# Side-chain swaps in an antibody Fv against a PqqD family protein

The target was a PqqD family protein from Sphingomonadaceae.

Target sequence: MAGSQAIGCTMPLTLGSPVEGASRPSFHASLDGQAAIVELDSGAVFRLAKQATPGEIAEVLQSKREEIEDAATRLAGDGFITHRDGGVEILITALDL

Starting Fv: VH: QVQLQESGPGLVKPSETLSLTCTVSGFSLTDYAGHWVRQAPGKGLEWLGVIMYNRRQPYNTPFTSRLTISVDTSKNQFSLKLSSVTAADTAVYYCARFSLWDDHHWGQGTLVTVSS VL: EIVLTQSPDFQSVTPKEKVTITCRASQSISTYLHWYQQKPDQSPKLLIKHASSLESGIPSRFSGSGSGTDFTLTINSLEAEDAATYYCQQLSGAQATFGQGTKLEIK

Folding the sequences together gives this model.
């Protein structure tokens, strides 16, 4: 096998803390050492936290960090990133989960 | 040994639908998105669109109304349909795997000629 | 939507000379720019990932640099086999975007 098929176990994306005051649920992240934001649209929130009350959504999403990080990593690898001032943004939809 | 191979008719009549299939090996389409790119004779590379295993499929804006990309992960195949073709759609069509951190791989390309 | 603009479109060069090809992105893409070489009747071949990372098996006379919006592919001491068309590519915004290409010919 060519060495490029040997997938490294270290992910280039690391999920950080929730973004305070964001209009959509979001997490700070690091992508290849640069600042990133991982956002979830309403469909993604519903899929991850459909049984949560509005007040429980933030806590439930924190319990789903591994799933959010995995989805964001796949999206980034496939080029589903948006460049903006200060870093990159990754939007997770229900289809990505 | 990552490989991608285009297949389909090499001649398509104007106004009909161009249909191609990419068969992949050495990787799973559940792990990587599939891309279509074309190149008209003597011209540059033109990205057409992408399909992910979850059916998310962005396209180049000029092609949005004519283009459908689909995937069959059980067969490790993804497909392109381009409707209402004209002579301007004559090109070599490539399937490809792109990634921000893994290797890029291309099929050998297949020439599709749109002619009466 | 990100547009990649290459310069020059065409260059006729003498072997052993240094060649520089530029690619400008319409907005910052960090270091996420790739360089391809394509010879007639062949699939594109990846030379450089992430602006500067040389792909395995590519001769060391090829190098890349840049970040943000301005990127450069350099061929030190051109060989006859380097006659080809070169493309820059970015992968973001759920799209792969290519520059228009730079054709290098041997004089």
């Amino acid at each position: 096998m060519a060495g490029s098929q040997a997938i490294g176990c270290t992910m280039p994306l690391t999920l950080g803390s929730p973004v305070e005051g964001a209009s959509r649920p979001s997490f700070h992240a690091s992508l290849d050492g640069q600042a990133a934001i991982v956002e979830l649209d309403s469909g993604a929130v519903f899929r991850l936290a459909k049984q949560a009350t509005p007040g429980e959504i933030a806590e439930v999403l924190q319990s789903k960090r591994e799933e959010i990080e995995d989805a964001a990593t796949r999206l980034a690898g496939d080029g589903f990133i948006t460049h903006r001032d200060g870093g990159v943004e990754i939007l997770i939809t229900a289809l990505d989960l | 040994q990552v490989q991608l191979q285009e297949s389909g008719p090499g001649l398509v009549k104007p106004s009909e639908t161009l249909s191609l299939t990419c068969t992949v090996s050495g990787f799973s389409l559940t792990d990587y998105a599939g891309h279509w790119v074309r190149q008209a004779p003597g011209k540059g590379l033109e990205w057409l669109g992408v399909i992910m295993y979850n059916r998310r499929q962005p396209y180049n804006t000029p092609f949005t109304s004519r283009l459908t990309i689909s995937v069959d992960t059980s067969k490790n195949q993804f497909s392109l349909k381009l409707s209402s073709v004209t002579a301007a759609d004559t090109a070599v069509y490539y399937c490809a795997r792109f990634s921000l951190w893994d290797d890029h791989h291309w099929g050998q390309g297949t020439l599709v000629t749109v002619s009466s | 939507e990100i547009v990649l603009t290459q310069s020059p479109d065409f260059q006729s060069v003498t072997p052993k000379e240094k060649v520089t090809i530029t690619c400008r992105a319409s907005q910052s893409i960090s270091t996420y720019l790739h360089w391809y070489q394509q010879k007639p009747d062949q699939s594109p071949k990846l030379l450089i990932k992430h602006a500067s990372s040389l792909e395995s098996g590519i001769p060391s006379r090829f190098s890349g640099s840049g970040s943000g919006t301005d990127f450069t592919l350099t061929i030190n001491s051109l060989e006859a086999e380097d006659a080809a068309t070169y493309y820059c590519q970015q992968l973001s915004g759920a799209q792969a975007t290519f520059g228009q290409g730079t054709k290098l010919e041997i004089k």

Every structure and binding outcome described here was predicted by computer, and none came from an experiment.

## 1. H:N54S + L:S30D

With H:N54S + L:S30D present, the Fv's predicted hold on the target stayed about the same. (H: and L: mark the Fv's heavy and light chains, target residues have no prefix, and each chain is numbered sequentially.)

Both original residues had only grazed the target. In a shifted pose, H:S54 in CDR-H2 rested against L95 and hydrogen-bonded to D96, while L:D30 in CDR-L1 hydrogen-bonded to H83. These bonds brought no clear benefit, so the starting Fv remained the current lead.

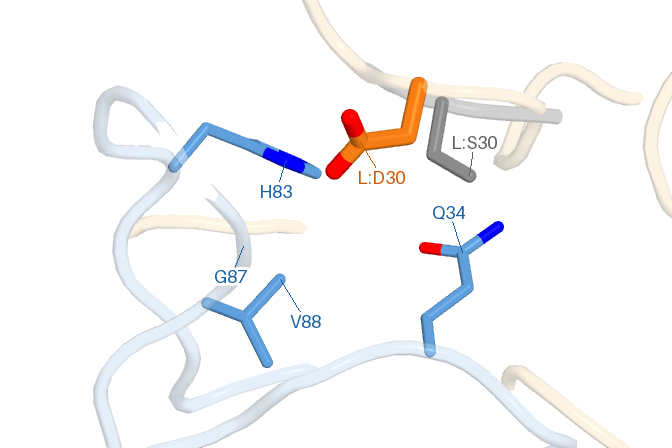
L:S30D near target Q34 and H83, with the old side chain gray, the new one orange and target residues blue. Here and below, any dashes link polar atoms that lie close in one sampled model; a bond that most other predictions lack is treated as absent in the text.

## 2. H:V50L

According to the structural model, H:V50L sharply decreased binding. H:V50 in CDR-H2 had made no consistent target contact, yet the mutant could not be placed reliably on the target. No lost contact explained this, though leucine may have fitted poorly among the neighbouring side chains.

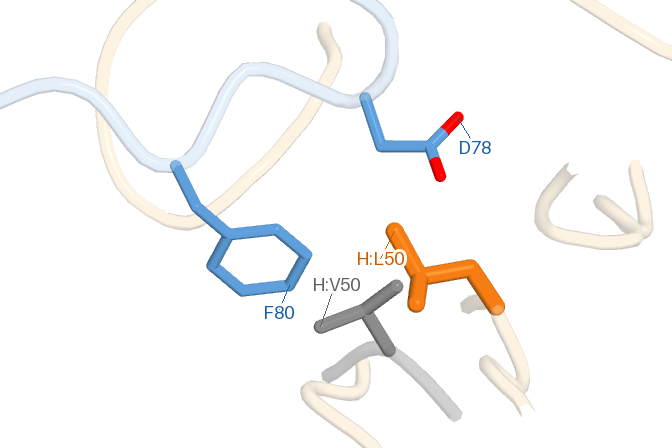
H:V50L near target D78 and F80.

## 3. H:G26Y + H:R56F

Relative to the current lead, H:G26Y + H:R56F was predicted to be highly detrimental. H:G26 in CDR-H1 had lacked a steady target partner, and H:R56 in CDR-H2 had only brushed F80. No dependable pose emerged. Losing either glycine's flexibility or arginine's charge could have been responsible.

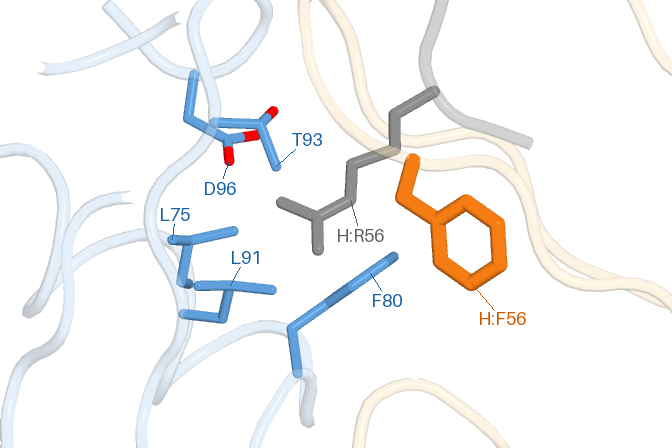
H:R56F overlaid on the lead's pose, near target F80, L91 and D96.

## 4. H:V50I

The computed binding outlook for H:V50I was neutral, and the swap was not kept. Isoleucine reached target F80, which valine had not steadily touched. Leucine, of the same size, had fared far worse, suggesting that this position preferred the beta-branched shape shared by valine and isoleucine.

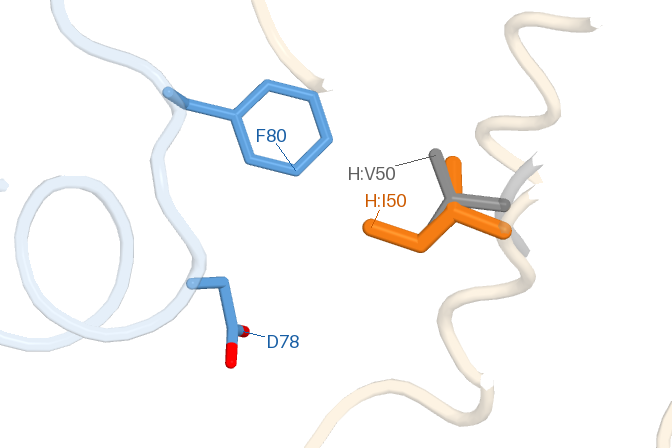
H:V50I near target D78 and F80.

## 5. H:G26S + H:R56Y

With H:G26S + H:R56Y in place, the modelled grip loosened greatly, leaving no trustworthy pose. Even with a small residue at H:26, the result resembled mutant 3. That cast suspicion on replacing the arginine beside F80 with an aromatic ring, although both mutants had also lost the glycine.

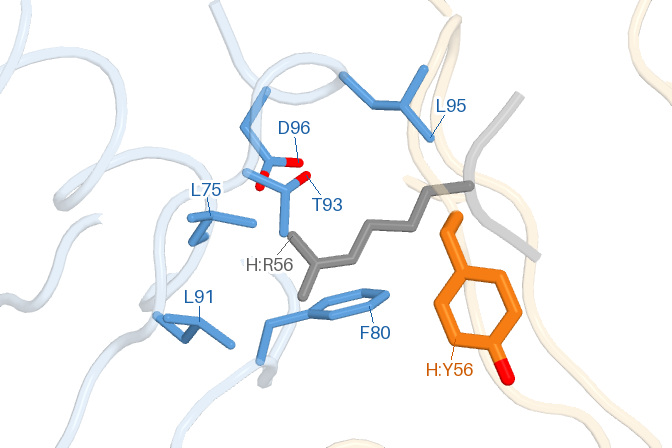
H:R56Y overlaid on the lead's pose, near target F80, L91 and D96.

## 6. H:A33Y + H:R56T

The model indicated that H:A33Y + H:R56T greatly reduced binding. H:A33 in CDR-H1 had nestled against D78 and hydrogen-bonded to it through the backbone, so tyrosine may have been too bulky there. With the pose uncertain and H:R56 again replaced, neither swap could be singled out.

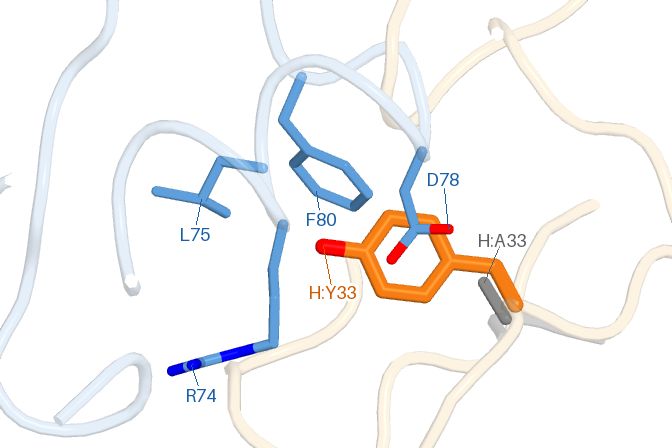
H:A33Y overlaid on the lead's pose, near target R74, L75, D78 and F80.

## 7. H:P58R + H:W101D

H:P58R + H:W101D was expected to bind far worse than the current lead. H:P58 in CDR-H2 had made no lasting contact, but H:W101 in CDR-H3 had covered P12, L31, A76 and G77. Trading that broad ring for a small charged group on a largely nonpolar patch was the likelier cause, though no reliable pose was available to check.

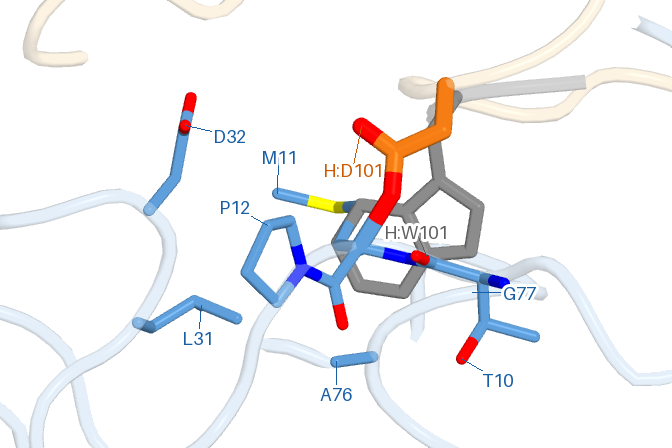
H:W101D near target P12, L31, A76 and G77.

## 8. H:M52L + L:L91T

For H:M52L + L:L91T, the predicted outlook was strongly negative, and the pose was unresolved. H:M52 in CDR-H2 had skimmed D78, while L:L91 in CDR-L3 had lain against D78 and G79. The shorter threonine may have left a gap, or the branched leucine may have fitted less well than flexible methionine.

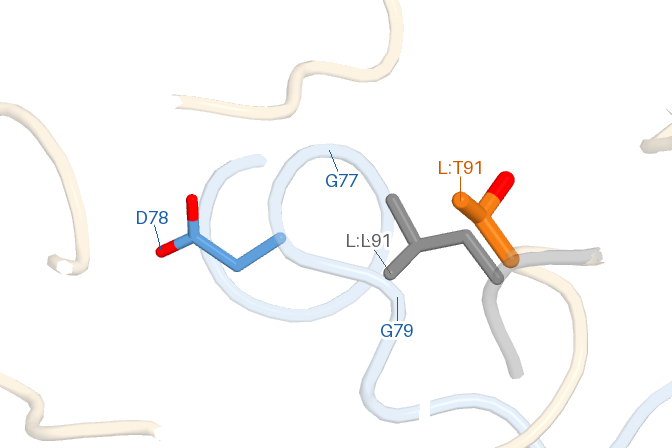
L:L91T overlaid on the lead's pose, near target G77, D78 and G79.

## 9. H:Y53W + L:A94F

Given H:Y53W + L:A94F, the computed hold hardly changed, and the current lead stood. Neither ring at H:53 in CDR-H2 engaged the target steadily. In CDR-L3, L:F94 kept alanine's backbone hydrogen bond to G79 and its contact with F80, while the pose shifted and L:S92 bonded to H83. Extra bulk seemed tolerated but unrewarded.

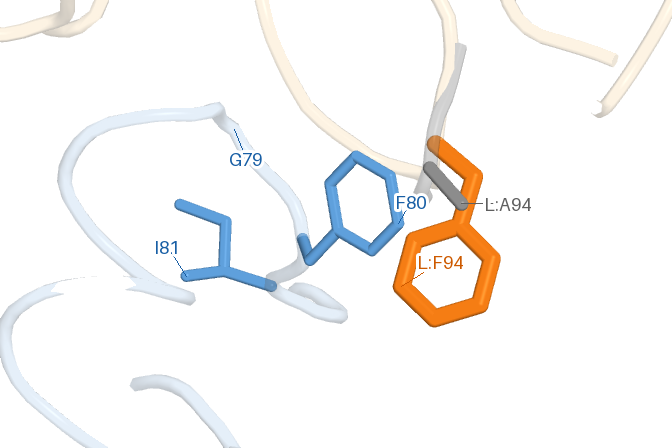
L:A94F near target G79, F80 and I81.

## 10. H:L100V

In the structural model, H:L100V decreased binding. H:L100 in CDR-H3 had leaned on A76 and shared a backbone hydrogen bond with G77. The mutant had no well-defined pose, but valine's shorter, beta-branched side chain may have missed A76 or disturbed that backbone pairing.

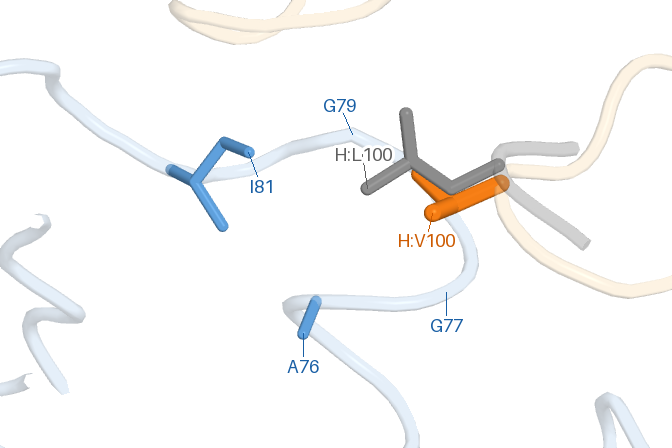
H:L100V near target A76, G77, G79 and I81.

## 11. L:A94G

L:A94G was predicted to be highly beneficial, and this mutant became the current lead. Glycine kept the backbone bond to G79 but gave up the contact with F80. The pose shifted, and H:R56 gained a hydrogen bond to the backbone of target L91.

Because phenylalanine had been tolerated here, simple crowding was an unconvincing explanation. More plausibly, glycine's wider range of backbone angles let CDR-L3 settle better against the target loop.

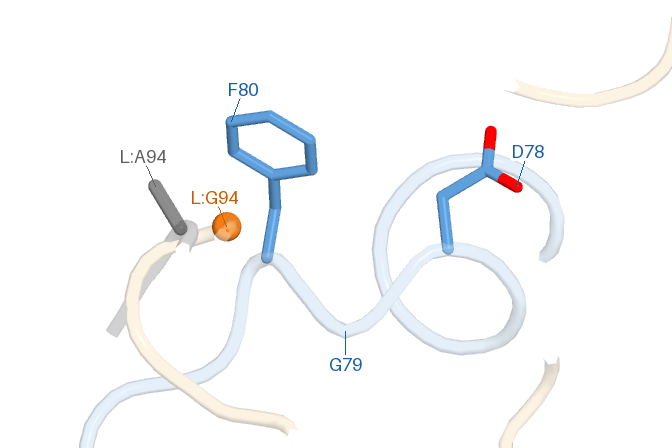
L:A94G near target D78, G79 and F80.

## 12. H:F98Y + L:Y32D

The modelled outlook for H:F98Y + L:Y32D was far poorer than the new lead's. Either ring at H:98 in CDR-H3 only grazed G77 and D78. In CDR-L1, L:Y32 had spanned I81 and H83, whereas aspartate touched and hydrogen-bonded to H83 alone. The H:M52 contact with D78 and the H:S99 bond to G77 also disappeared. The new polar bond apparently could not repay these losses.

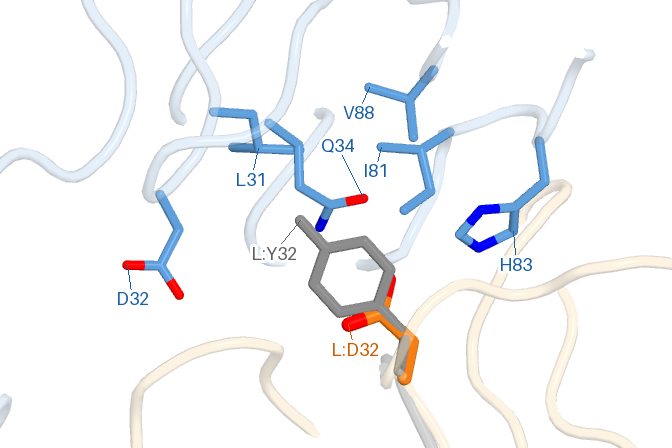
L:Y32D near target L31, D32, I81 and H83.

## 13. H:A33S + H:S99N

With H:A33S + H:S99N present, the predicted grip held level, and neither swap was kept. H:S33 still hydrogen-bonded to D78, and H:N99 in CDR-H3 preserved the bond to the G77 backbone while also resting against that residue. H:L100, however, lost touch with A76. Compact polar replacements seemed able to do much the same jobs.

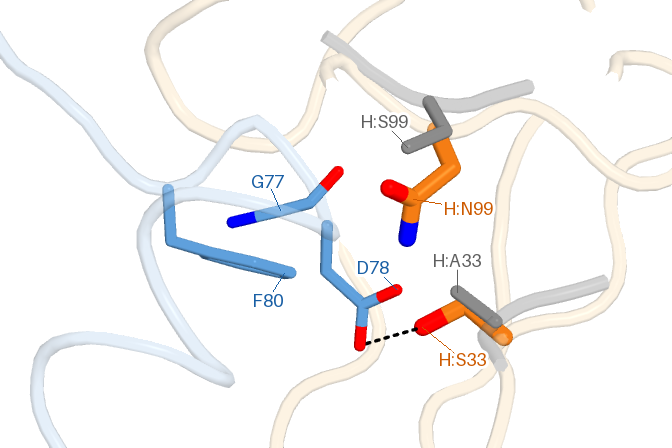
H:A33S + H:S99N near target G77, D78 and F80.

## 14. H:M52R + L:G93N

According to the model, H:M52R + L:G93N increased binding, and both swaps joined L:A94G in the current lead. Methionine had rested on D78 and F80. Arginine lay along L75 and F80 and formed salt bridges with D78 and D96, whose negative charges presumably outweighed repulsion from nearby R74.

In CDR-L3, L:N93 retained glycine's backbone bonds to G79 and I81 and added a hydrogen bond to T82. Either swap, or both, could have supplied the gain.

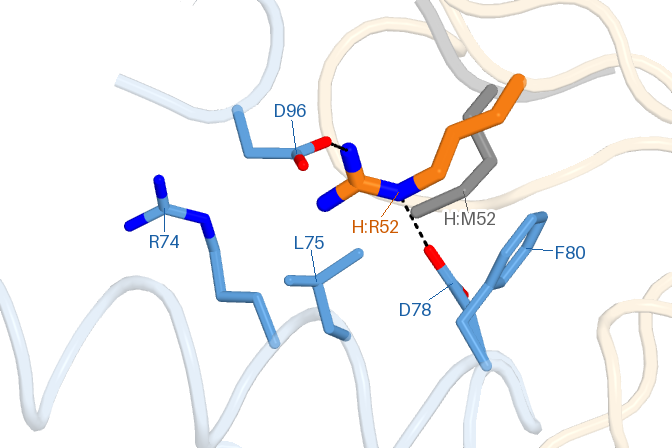
H:M52R near target R74, L75, D78, F80 and D96.

## 15. H:N54D + L:I29F

Against the current lead, H:N54D + L:I29F was computed to be very harmful. H:D54 sat more closely against L95 but put a negative charge beside D96, and H:R52 lost contact with L75. L:F29 in CDR-L1 touched H83, as isoleucine had. Repulsion was a plausible cause, since neutral serine had been tolerated at H:54, but the larger phenylalanine could also have contributed.

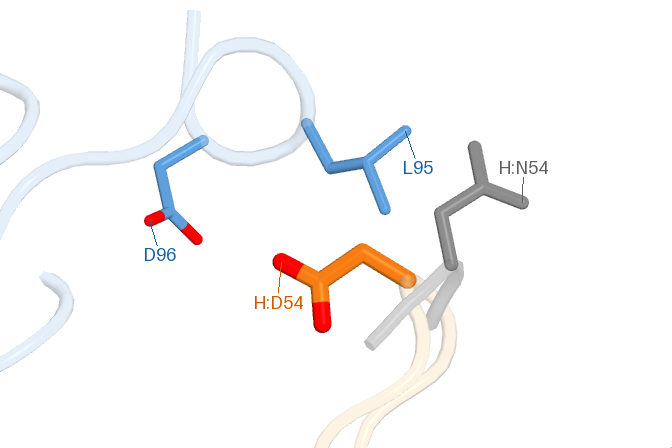
H:N54D near target L95 and D96.

## 16. H:R55T + H:D102F

The predicted outlook for H:R55T + H:D102F was neutral, so the current lead stayed. In CDR-H2, threonine kept arginine's contact with L95 but lost its salt bridge to D96. In CDR-H3, phenylalanine reached M1 and Q5 where aspartate had lacked a steady partner, and H:W101 gained contact with D32. These changes may have cancelled out or simply mattered little.

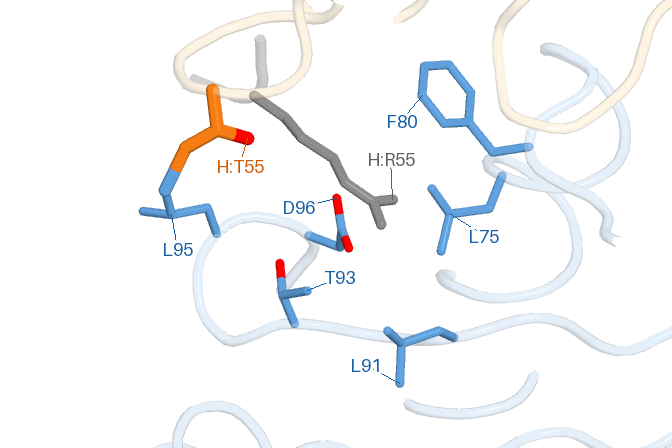
H:R55T near target T93, L95 and D96.

## 17. H:R55E

With H:R55E in place, the expected hold was about the same, and the swap was not carried forward. Glutamate gave up both the L95 contact and the D96 salt bridge, while H:N54 gained hydrogen bonds to D96 and the L95 backbone, perhaps compensating. Unlike H:D54, this acidic residue made no steady target contact, which may explain why it was tolerated.

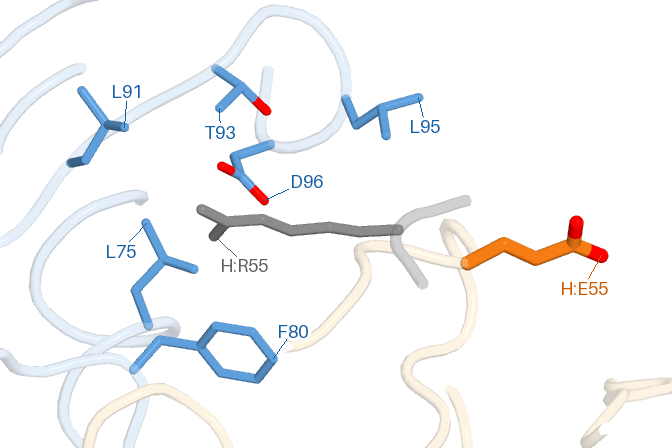
H:R55E near target T93, L95 and D96.

## What the predictions favored

The best design overall carried H:M52R + L:G93N + L:A94G. It was predicted to bind far better than the starting Fv, with a confidently modelled interface.

Final Fv: VH: QVQLQESGPGLVKPSETLSLTCTVSGFSLTDYAGHWVRQAPGKGLEWLGVIRYNRRQPYNTPFTSRLTISVDTSKNQFSLKLSSVTAADTAVYYCARFSLWDDHHWGQGTLVTVSS VL: EIVLTQSPDFQSVTPKEKVTITCRASQSISTYLHWYQQKPDQSPKLLIKHASSLESGIPSRFSGSGSGTDFTLTINSLEAEDAATYYCQQLSNGQATFGQGTKLEIK

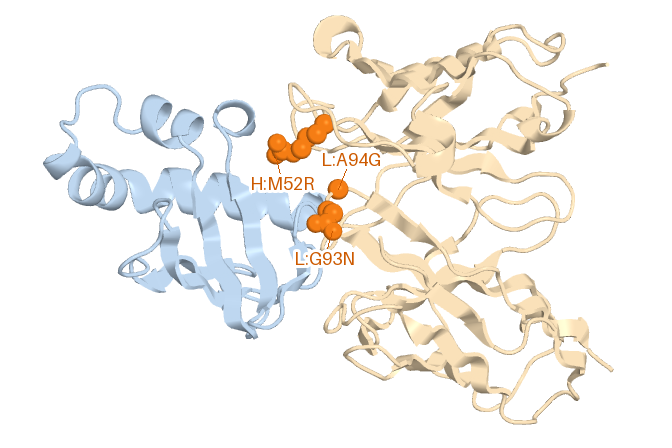
The whole final complex, with the target pale blue, the Fv pale orange and side chains that differ from the start as orange spheres.

The predictions favored a binder that gripped the target from A76 to H83, largely through backbone hydrogen bonds. H:S99 and H:L100 bonded to G77, H:A33 to D78, L:N93 to G79 and I81, and L:G94 to G79. Glycine at L:94 was the clearest single benefit. Arginine at H:52, bridging D78 and D96, was favored together with asparagine at L:93, which reached T82.

Around this core, the models preferred leucine at H:100, a beta-branched residue at H:50 and, on the evidence of paired swaps, large aromatics at H:101 and L:32 and compact residues at H:33 and H:99. The H:R55 salt bridge appeared dispensable.

They argued directly against H:V50L and H:L100V. Less certainly, because the swaps came in pairs, they disfavored aspartate at H:54, H:101 or L:32, bulk at H:33, and replacing H:G26, H:R56 or L:L91. Extra contacts alone did not ensure better predicted binding, which seemed to depend more on backbone fit and well-placed charge.